Interviewer: The target is a polymerase beta nucleotidyltransferase domain-containing protein from Thermoprotei.

Target sequence: MRRGILERKELYDNIVRVLRESVRYDVLAIIVFGSSIYFGRGKDIDIIVVVSERLSHRDKIELEYKIKSFFLRRGIVLDVHVLDIFMFKENLRPGTFLCGLALGYEIIYAKDSIVEDKILCFLKKLSEEKYVFHNKYGTRNLAHHARITYKRKTSQKKLK

Starting minibinder: RIKRFTIEYDGNTFDIVIDEDADDYDDDYYKRSESTYYDDDGNYYIVRASYDVRTGDLDVLIAEKKKQ

Predicted complex (target, then binder):
Amino acid sequence: MRRGILERKELYDNIVRVLRESVRYDVLAIIVFGSSIYFGRGKDIDIIVVVSERLSHRDKIELEYKIKSFFLRRGIVLDVHVLDIFMFKENLRPGTFLCGLALGYEIIYAKDSIVEDKILCFLKKLSEEKYVFHNKYGTRNLAHHARITYKRKTSQKKLK
Amino acid sequence: RIKRFTIEYDGNTFDIVIDEDADDYDDDYYKRSESTYYDDDGNYYIVRASYDVRTGDLDVLIAEKKKQ
């Protein structure tokens, strides 16, 4: 029985539904990444919510807290990153936390292909140089991971 | 406020200095640094770090460049 996969899909669908119903901004994409994706486990779910409107720092923080608090009261621990599209583009470069996308990600909602196309362009660029990623979990060949992730995602798009 | 970290990679020691109060990019949780480190053979490393002030986590990206 593949119970874990069904629970994950139901959880992602619930996250998408709640965010699309309660977030007053135009949501362009919702992305899951981090240890829950590349290790397949962990209590925290790292999500990125990309919106089209430019956000003040205060609005970004308030929304992140609101989303985190809502799901925490329901027993779900989210690490929430709300980015407007301009912040998102600016963070698609070497040395940012979005380098973690190279280790694996899932788009659980997208309005169109624009956000993922930017991610894929970024992964392509990362795969072309020698990058080593070091954090508390160890040291990884980021360029290699970026190439693997890029190939996986472009193969998925071909099947559609 | 200044945070200092030391990372060892490929026989090199990289010193990373983060200003927690810096206004870096449009994400106030992540403070960044970038430095270039040369070895004795003229090769160099571009060491970029991202520090999460909420968690204390440090992510380091090292770009290794060989002298042509």
């Amino acid at each position: 029985m593949r119970r874990g996969i069904l629970e994950r899909k139901e959880l992602y669908d619930n996250i998408v539904r709640v965010l699309r119903e309660s977030v007053r901004y135009d949501v362009l994409a919702i992305i899951v990444f981090g240890s829950s994706i590349y290790f397949g486990r962990g209590k925290d779910i790292d999500i990125i919510v990309v919106v089209s409107e430019r956000l003040s720092h205060r609005d970004k923080i308030e929304l992140e807290y609101k989303i985190k608090s809502f799901f925490l009261r329901r027993g779900i621990v989210l690490d929430v990153h709300v980015l407007d599209i301009f912040m998102f583009k600016e963070n698609l470069r070497p040395g940012t936390f979005l380098c973690g996308l190279a280790l694996g990600y899932e788009i659980i909602y997208a309005k169109d292909s624009i956000v993922e196309d930017k991610i894929l362009c970024f992964l392509k660029k990362l795969s072309e140089e020698k990058y080593v990623f070091h954090n508390k979990y160890g040291t990884r060949n980021l360029a290699h991971h970026a190439r693997i992730t890029y190939k996986r995602k472009t193969s998925q798009k071909k099947l559609k | 406020r200044i945070k200092r970290f030391t990372i060892e990679y490929d026989g090199n020691t990289f010193d990373i200095v983060i200003d927690e109060d810096a206004d870096d990019y449009d994400d106030d949780y992540y403070k960044r640094s970038e430095s270039t480190y040369y070895d004795d053979d003229g090769n160099y490393y571009i060491v970029r770090a991202s520090y999460d002030v909420r968690t204390g986590d440090l992510d380091v990206l090292i770009a290794e460049k060989k002298k042509q």

Designer: Every structure and outcome here is predicted by a model, with no binding measured.

Interviewer: What does Arg32→Lys do in the binder's third strand?

Designer: Computed binding goes down, so the start remains the working design. Arg32 hydrogen-bonds to target Asn91, and the lysine variant cannot be placed reliably. The charge is unchanged, which suggests that arginine's reach or its broad hydrogen-bonding tip matters.

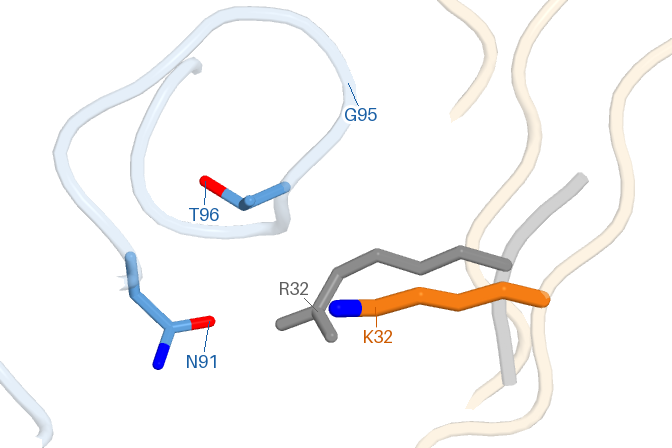
Arg32→Lys, with the old side chain gray, the new one orange, and target Asn91, Gly95 and Thr96 blue. Each close-up shows one of several predicted models, with close polar atoms joined by dashes; the description keeps to bonds found in a majority of the models.

Interviewer: And Lys65→Glu, in the fifth strand?

Designer: That is a predicted loss. Lys65 forms a salt bridge with target Glu129, and glutamate would plausibly turn attraction into repulsion, though the variant's placement is too uncertain to show it.

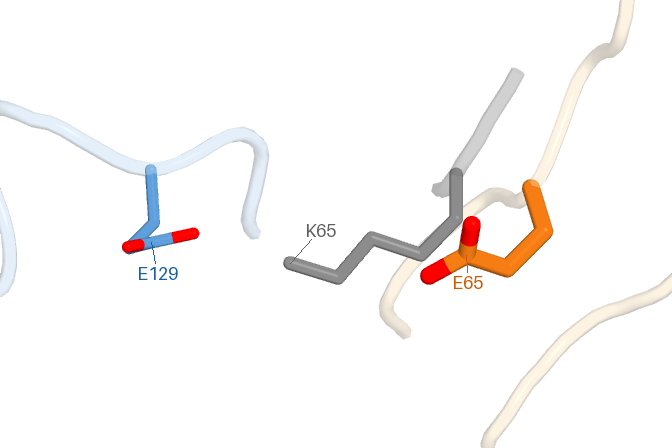
Lys65→Glu beside target Glu129.

Interviewer: How about Tyr30→Ile/Ala49→Pro/Arg54→Gln?

Designer: It scores far below the working design. Third-strand Tyr30 rests against target His81 and Phe97, fourth-strand Ala49 grazes target Gly95, and loop residue Arg54 pairs with target Asp79. The edits remove an aromatic ring, a backbone hydrogen-bond donor and a charge. No dependable complex emerges, and the blame cannot be divided.

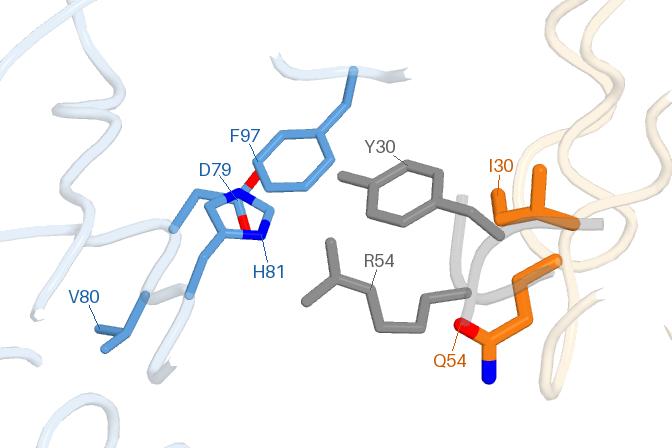
Tyr30→Ile/Arg54→Gln with target Asp79, His81 and Phe97.

Interviewer: What comes of Asp28→Gly/Ala63→Gln?

Designer: A large predicted gain makes this the working design. Fifth-strand Gln63 keeps alanine's packing against target Tyr131, and the longer, polar residue adds hydrogen bonds to it and to target Glu129. In the loop, Gly28 gives up aspartate's hydrogen bond and packing with target His57, while neighbouring Tyr29 settles against target Glu64. Either edit, or both, could be responsible.

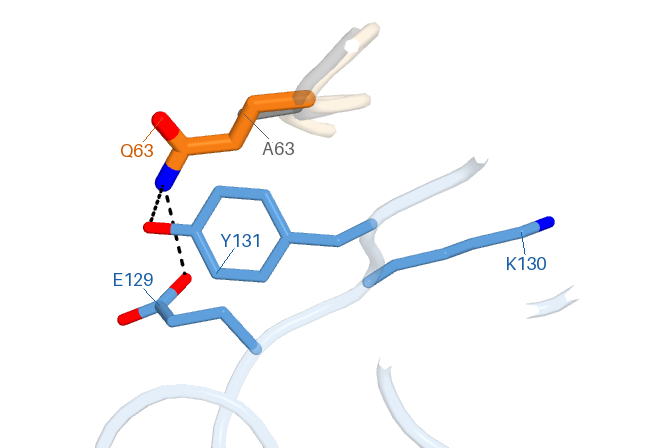
Ala63→Gln with target Glu129, Lys130 and Tyr131.

Interviewer: And Tyr25→Trp/Ala49→Pro?

Designer: Computed binding is about level, so neither is kept. Their faint contacts with target His57 and Gly95 fade, while binder Ile7 meets target His134. Proline seems tolerable here, hinting that the earlier loss came from binder position 30 or 54.

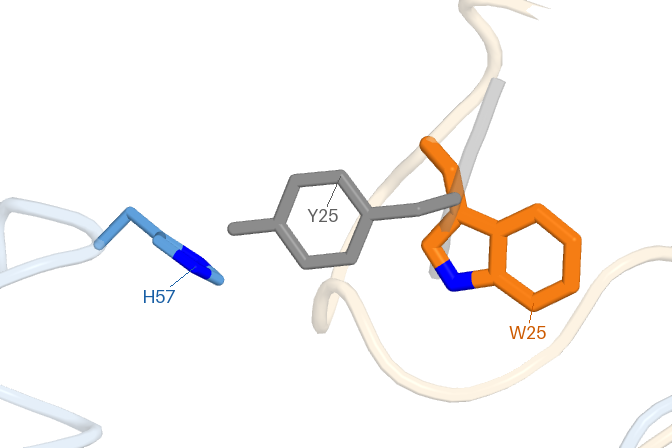
Tyr25→Trp near target His57.

Interviewer: What about Arg32→Lys/Asp59→Ile/Gln63→Arg?

Designer: It is far less likely to bind, by the model. Lys32 loses arginine's packing on target Thr96. Fifth-strand Ile59 keeps target Phe133 and adds Cys99, and Arg63 exchanges glutamine's hydrogen bonds for a salt bridge to target Glu129. The binder also shifts, separating its Tyr29 from target Glu64. The new contacts apparently cannot offset those lost.

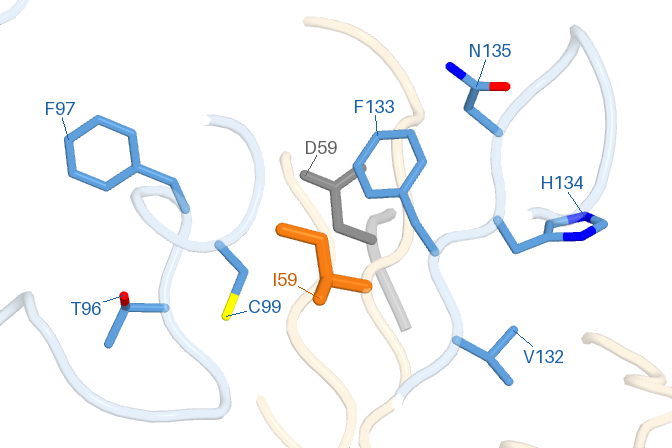
Asp59→Ile with target Cys99, Phe133 and His134.

Interviewer: How does Ser50→Glu/Glu64→Ile/Lys66→Glu fare?

Designer: Computed binding goes up, and all three carry forward. Where serine hardly reached the target, fourth-strand Glu50 lies against target Thr96 and Phe97 and hydrogen-bonds to the latter's backbone. Ile64 retains the backbone bond to target Lys130, while the salt bridge to that lysine passes to Glu66, a previously unengaged loop position. Their separate contributions are unknown.

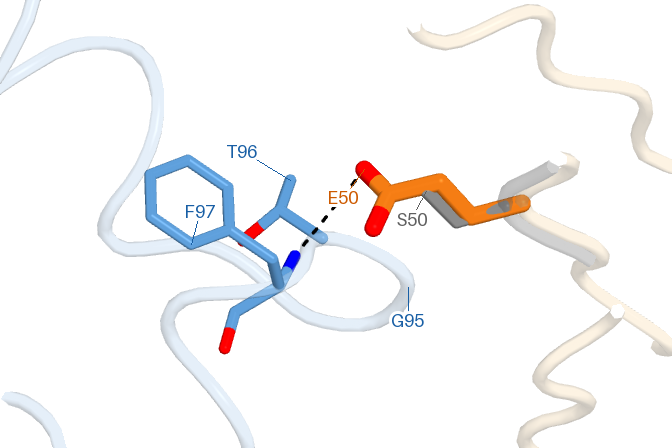
Ser50→Glu with target Gly95, Thr96 and Phe97.

Interviewer: And Tyr25→Ser/Arg32→Gly?

Designer: The predicted loss is large. By now loop residue Tyr25 hydrogen-bonds to target His57 and Glu90, and Arg32 engages target Asn91 and Thr96. Neither small replacement holds a contact, and binder Arg48 and Glu50 lose some packing too, so the damage appears to spread.

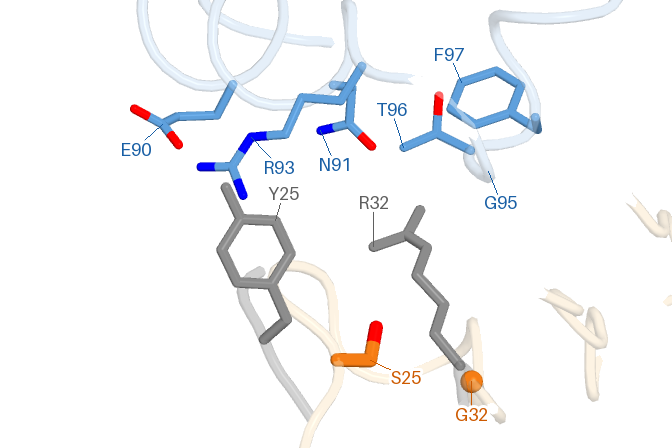
Tyr25→Ser/Arg32→Gly with target Glu90, Asn91, Arg93 and Thr96.

Interviewer: What does Asp27→Leu do in that loop?

Designer: It scores above the working design and replaces it. Aspartate only skimmed the surface, whereas leucine nestles among target Lys60, Met87, Asn91 and Phe97. This partly greasy patch probably favors a hydrocarbon over a charge that is costly to bury. Binder Tyr29 also gains a hydrogen bond and packing with target Lys60, though Gln63 loses its bond to target Tyr131.

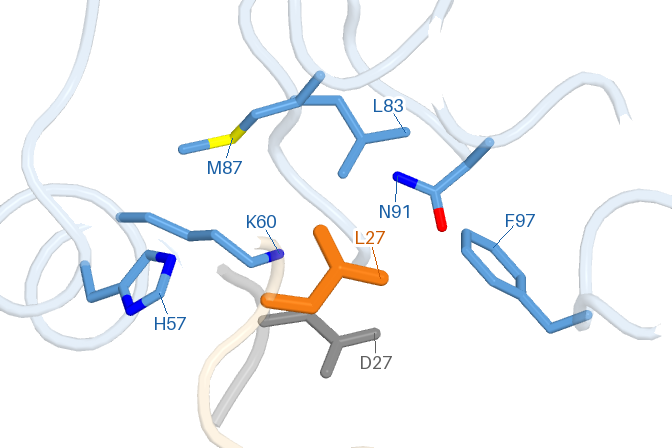
Asp27→Leu among target Lys60, Met87, Asn91 and Phe97.

Interviewer: And Thr36→Ile, in the third strand?

Designer: Computed binding hardly moves, and threonine stays. Neither residue makes a lasting target contact, and the return of binder Gln63's hydrogen bond to target Tyr131 brings no evident benefit.

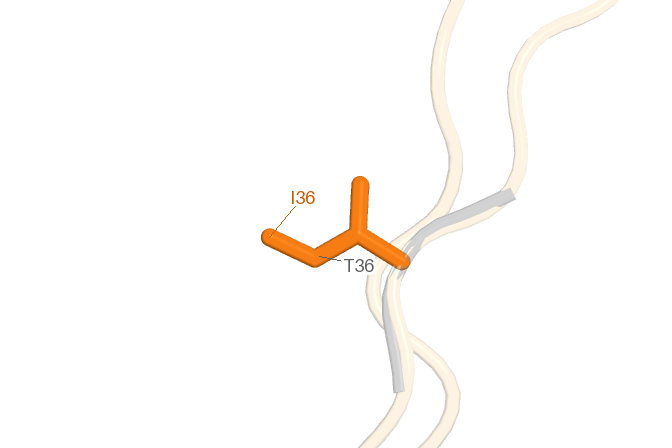
Thr36→Ile, with no target residue near enough to draw.

Interviewer: What happens with Asp26→Asn/Asp59→Glu/Gln63→Ile?

Designer: Computed binding falls sharply. Asp26 makes a backbone hydrogen bond to target His57 and sits near the like-charged target Glu90, while Asp59 and Gln63 lean on target Phe133 and Tyr131. Removing that repulsion might seem helpful, but the variant has no trustworthy placement, so contacts cannot explain the fall.

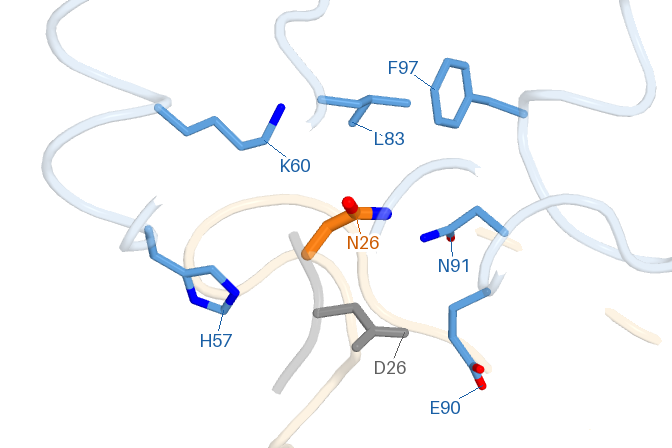
Asp26→Asn, overlaid on the earlier design's pose, with target His57, Glu90 and Asn91.

Interviewer: And Leu61→Asn, in the fifth strand?

Designer: This variant is much less likely to bind, by the model. Leucine fills a hydrophobic patch formed by target Pro94, Gly95, Tyr131, Phe133 and Leu142. The polar asparagine retains only Pro94 and Tyr131, so poorer coverage of the patch is the likely cause.

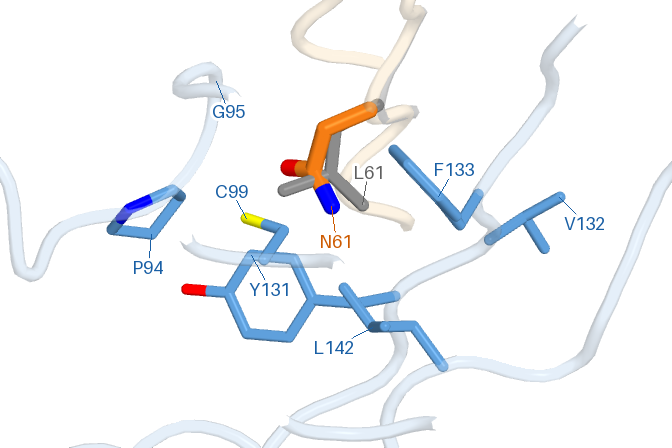
Leu61→Asn with target Pro94, Gly95, Tyr131, Phe133 and Leu142.

Interviewer: How about Gly28→Ala/Ile62→Val/Lys65→Gln?

Designer: It scores alongside the working design and is not adopted. Ala28 adds packing against target His57 and Ile61, Val62 preserves the backbone bond to target Val132, and Gln65 gives up the salt bridge to target Glu129. Gains and losses may cancel, or a neutral residue at 65 may simply be gentler than a reversed charge.

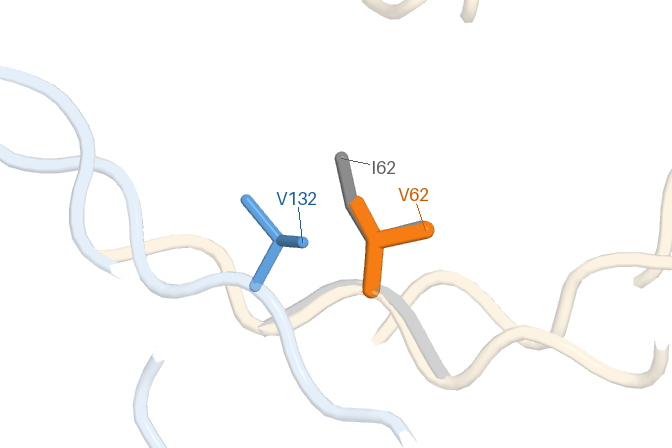
Ile62→Val beside target Val132.

Interviewer: And Arg1→Met/Asp26→Ser?

Designer: There is no clear predicted change, so neither is kept. Binder position 1 stays out of the interface. Ser26 maintains the backbone bond to target His57 and removes the charge near target Glu90, suggesting that repulsion costs little.

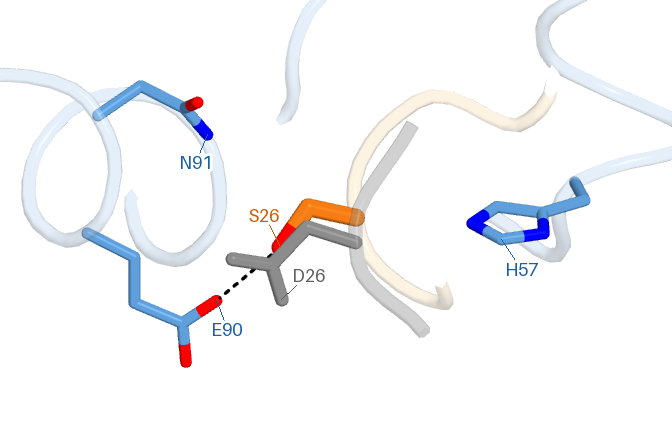
Asp26→Ser with target His57, Glu90 and Asn91.

Interviewer: What does Arg48→Lys do in the fourth strand?

Designer: It is about as likely to bind, by the model, and arginine stays. Lysine keeps the contact with target Gly95 but loses Pro94. Arginine supplies packing here, with no hydrogen bond to the target, which may be why lysine substitutes better than at binder position 32.

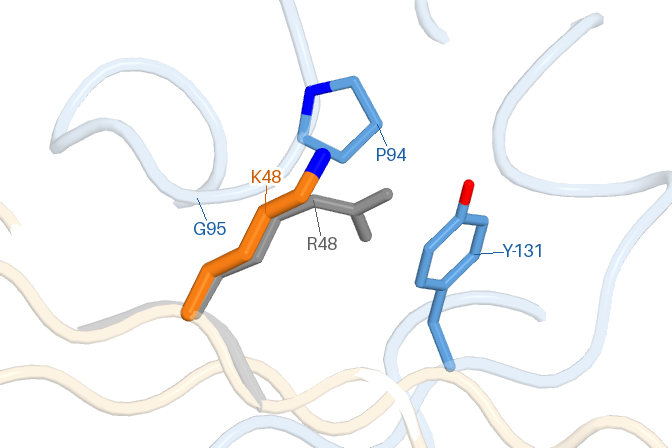
Arg48→Lys with target Pro94, Gly95 and Tyr131.

Interviewer: And Tyr9→Leu/Tyr29→Asn?

Designer: That brings a predicted loss. First-strand Tyr9 rests on target Val132, which leucine only brushes. Tyr29 lies across target Lys60, Ile61 and Glu64, hydrogen-bonding to both charged residues, and the shorter asparagine loses all of this. Either missing ring could matter.

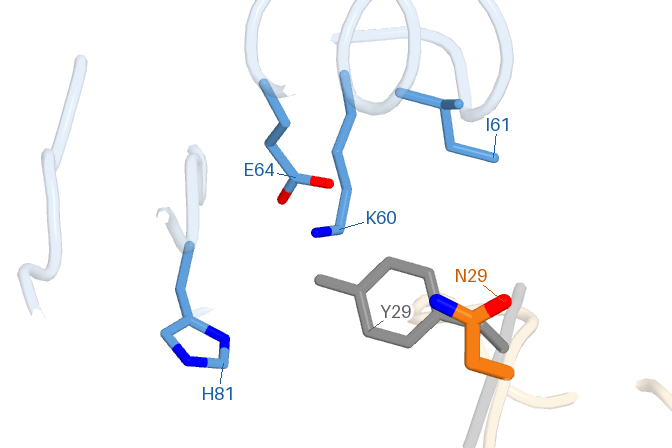
Tyr29→Asn with target Lys60, Ile61, Glu64 and His81.

Interviewer: How does Arg32→Leu fare?

Designer: It scores below the working design. Leucine removes a positive charge near target Arg93, but forfeits the hydrogen bond to target Asn91 and the packing on Thr96, merely grazing Gly95. As with lysine and glycine, the inference is that this position needs arginine's length and polar tip together.

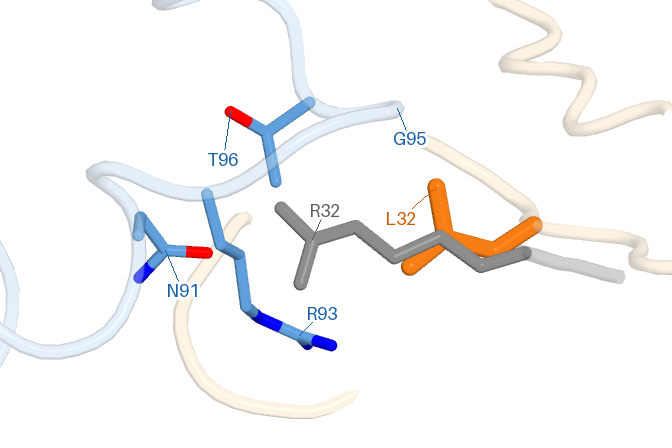
Arg32→Leu with target Asn91, Arg93, Gly95 and Thr96.

Interviewer: What about Leu61→His/Ile62→Trp?

Designer: Computed binding holds roughly steady, and the working design stands. His61 loses target Pro94 and Leu142 but covers Gly95, Cys99, Tyr131 and Phe133, with a hydrogen bond to Tyr131. Trp62 keeps the backbone bond and adds packing against target Val132 and His134. Histidine may fill the patch better than asparagine, or tryptophan may be compensating.

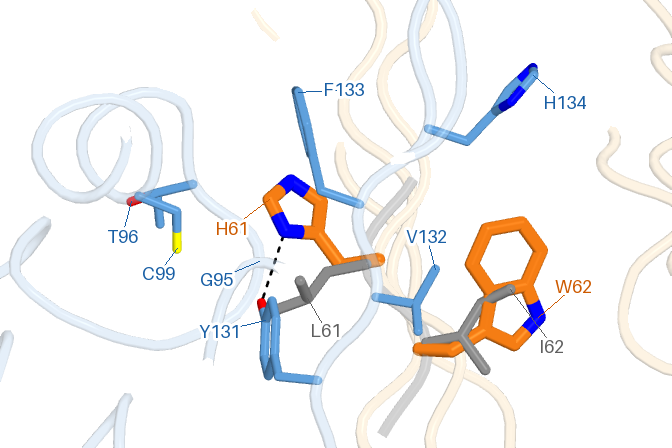
Leu61→His/Ile62→Trp with target Cys99, Tyr131, Val132, Phe133 and His134.

Interviewer: And Asp24→Glu/Tyr29→Asn/Gln63→Arg?

Designer: Computed binding goes down. Loop position 24 engages nothing on the target either way. Asn29 keeps only target Ile61, losing tyrosine's hydrogen bonds, while Arg63 stays on target Tyr131 and adds a salt bridge to Glu129. Both Asn29 and Arg63 appear in earlier predicted losses, but never as lone edits, so the cause remains open.

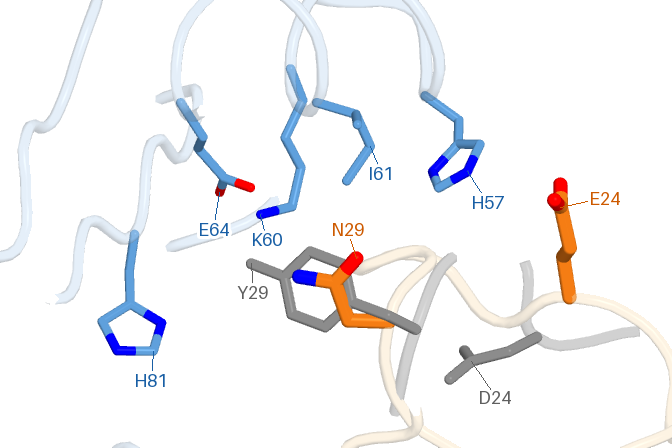
Asp24→Glu/Tyr29→Asn with target His57, Lys60, Ile61 and Glu64.

Interviewer: Which design comes out best overall?

Designer: The one carrying Asp27→Leu/Asp28→Gly/Ser50→Glu/Ala63→Gln/Glu64→Ile/Lys66→Glu. It is far more likely to bind than the start, by the model, and its interface is predicted with confidence.

Final sequence: RIKRFTIEYDGNTFDIVIDEDADDYDLGYYKRSESTYYDDDGNYYIVRAEYDVRTGDLDVLIQIKEKQ

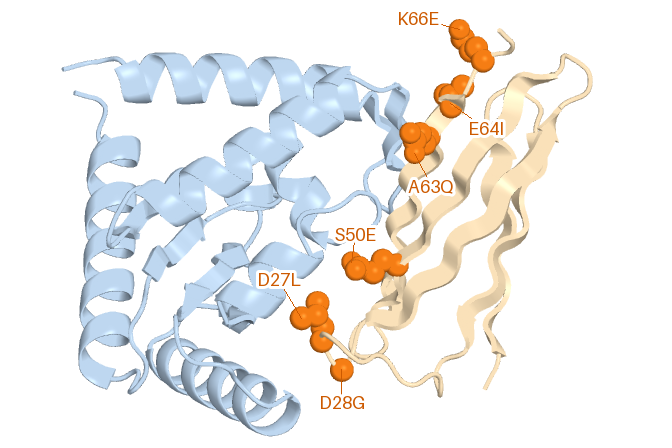
The whole final complex, with the target pale blue, the binder pale orange and side chains that differ from the start as orange spheres.

Interviewer: So what does this target want from a binder?

Designer: The predictions favor a strand whose positions 60, 62 and 64 pair, backbone to backbone, with target His134, Val132 and Lys130. That pairing survives side-chain changes at 62 and 64, while position 61 needs to cover the hydrophobic patch, as leucine does. Alongside, the best design has Gln63 on target Tyr131, and Asp57, Lys65 and Glu66 complementing target Lys136, Glu129 and Lys130.

Beyond that strand, single edits support leucine at binder position 27, against target Met87 and Phe97, and arginine at 32, reaching target Asn91. Support for the binder's aromatic Tyr29 and Tyr30, small Gly28, long acidic Glu50, and Gln63 and Glu66 comes only from combined edits.

The predictions argue against asparagine at binder position 61, a negative charge at 65, replacing Arg32, and combinations that strip the rings from 29 or 30. They also caution against trading established packing and hydrogen bonds for an extra salt bridge.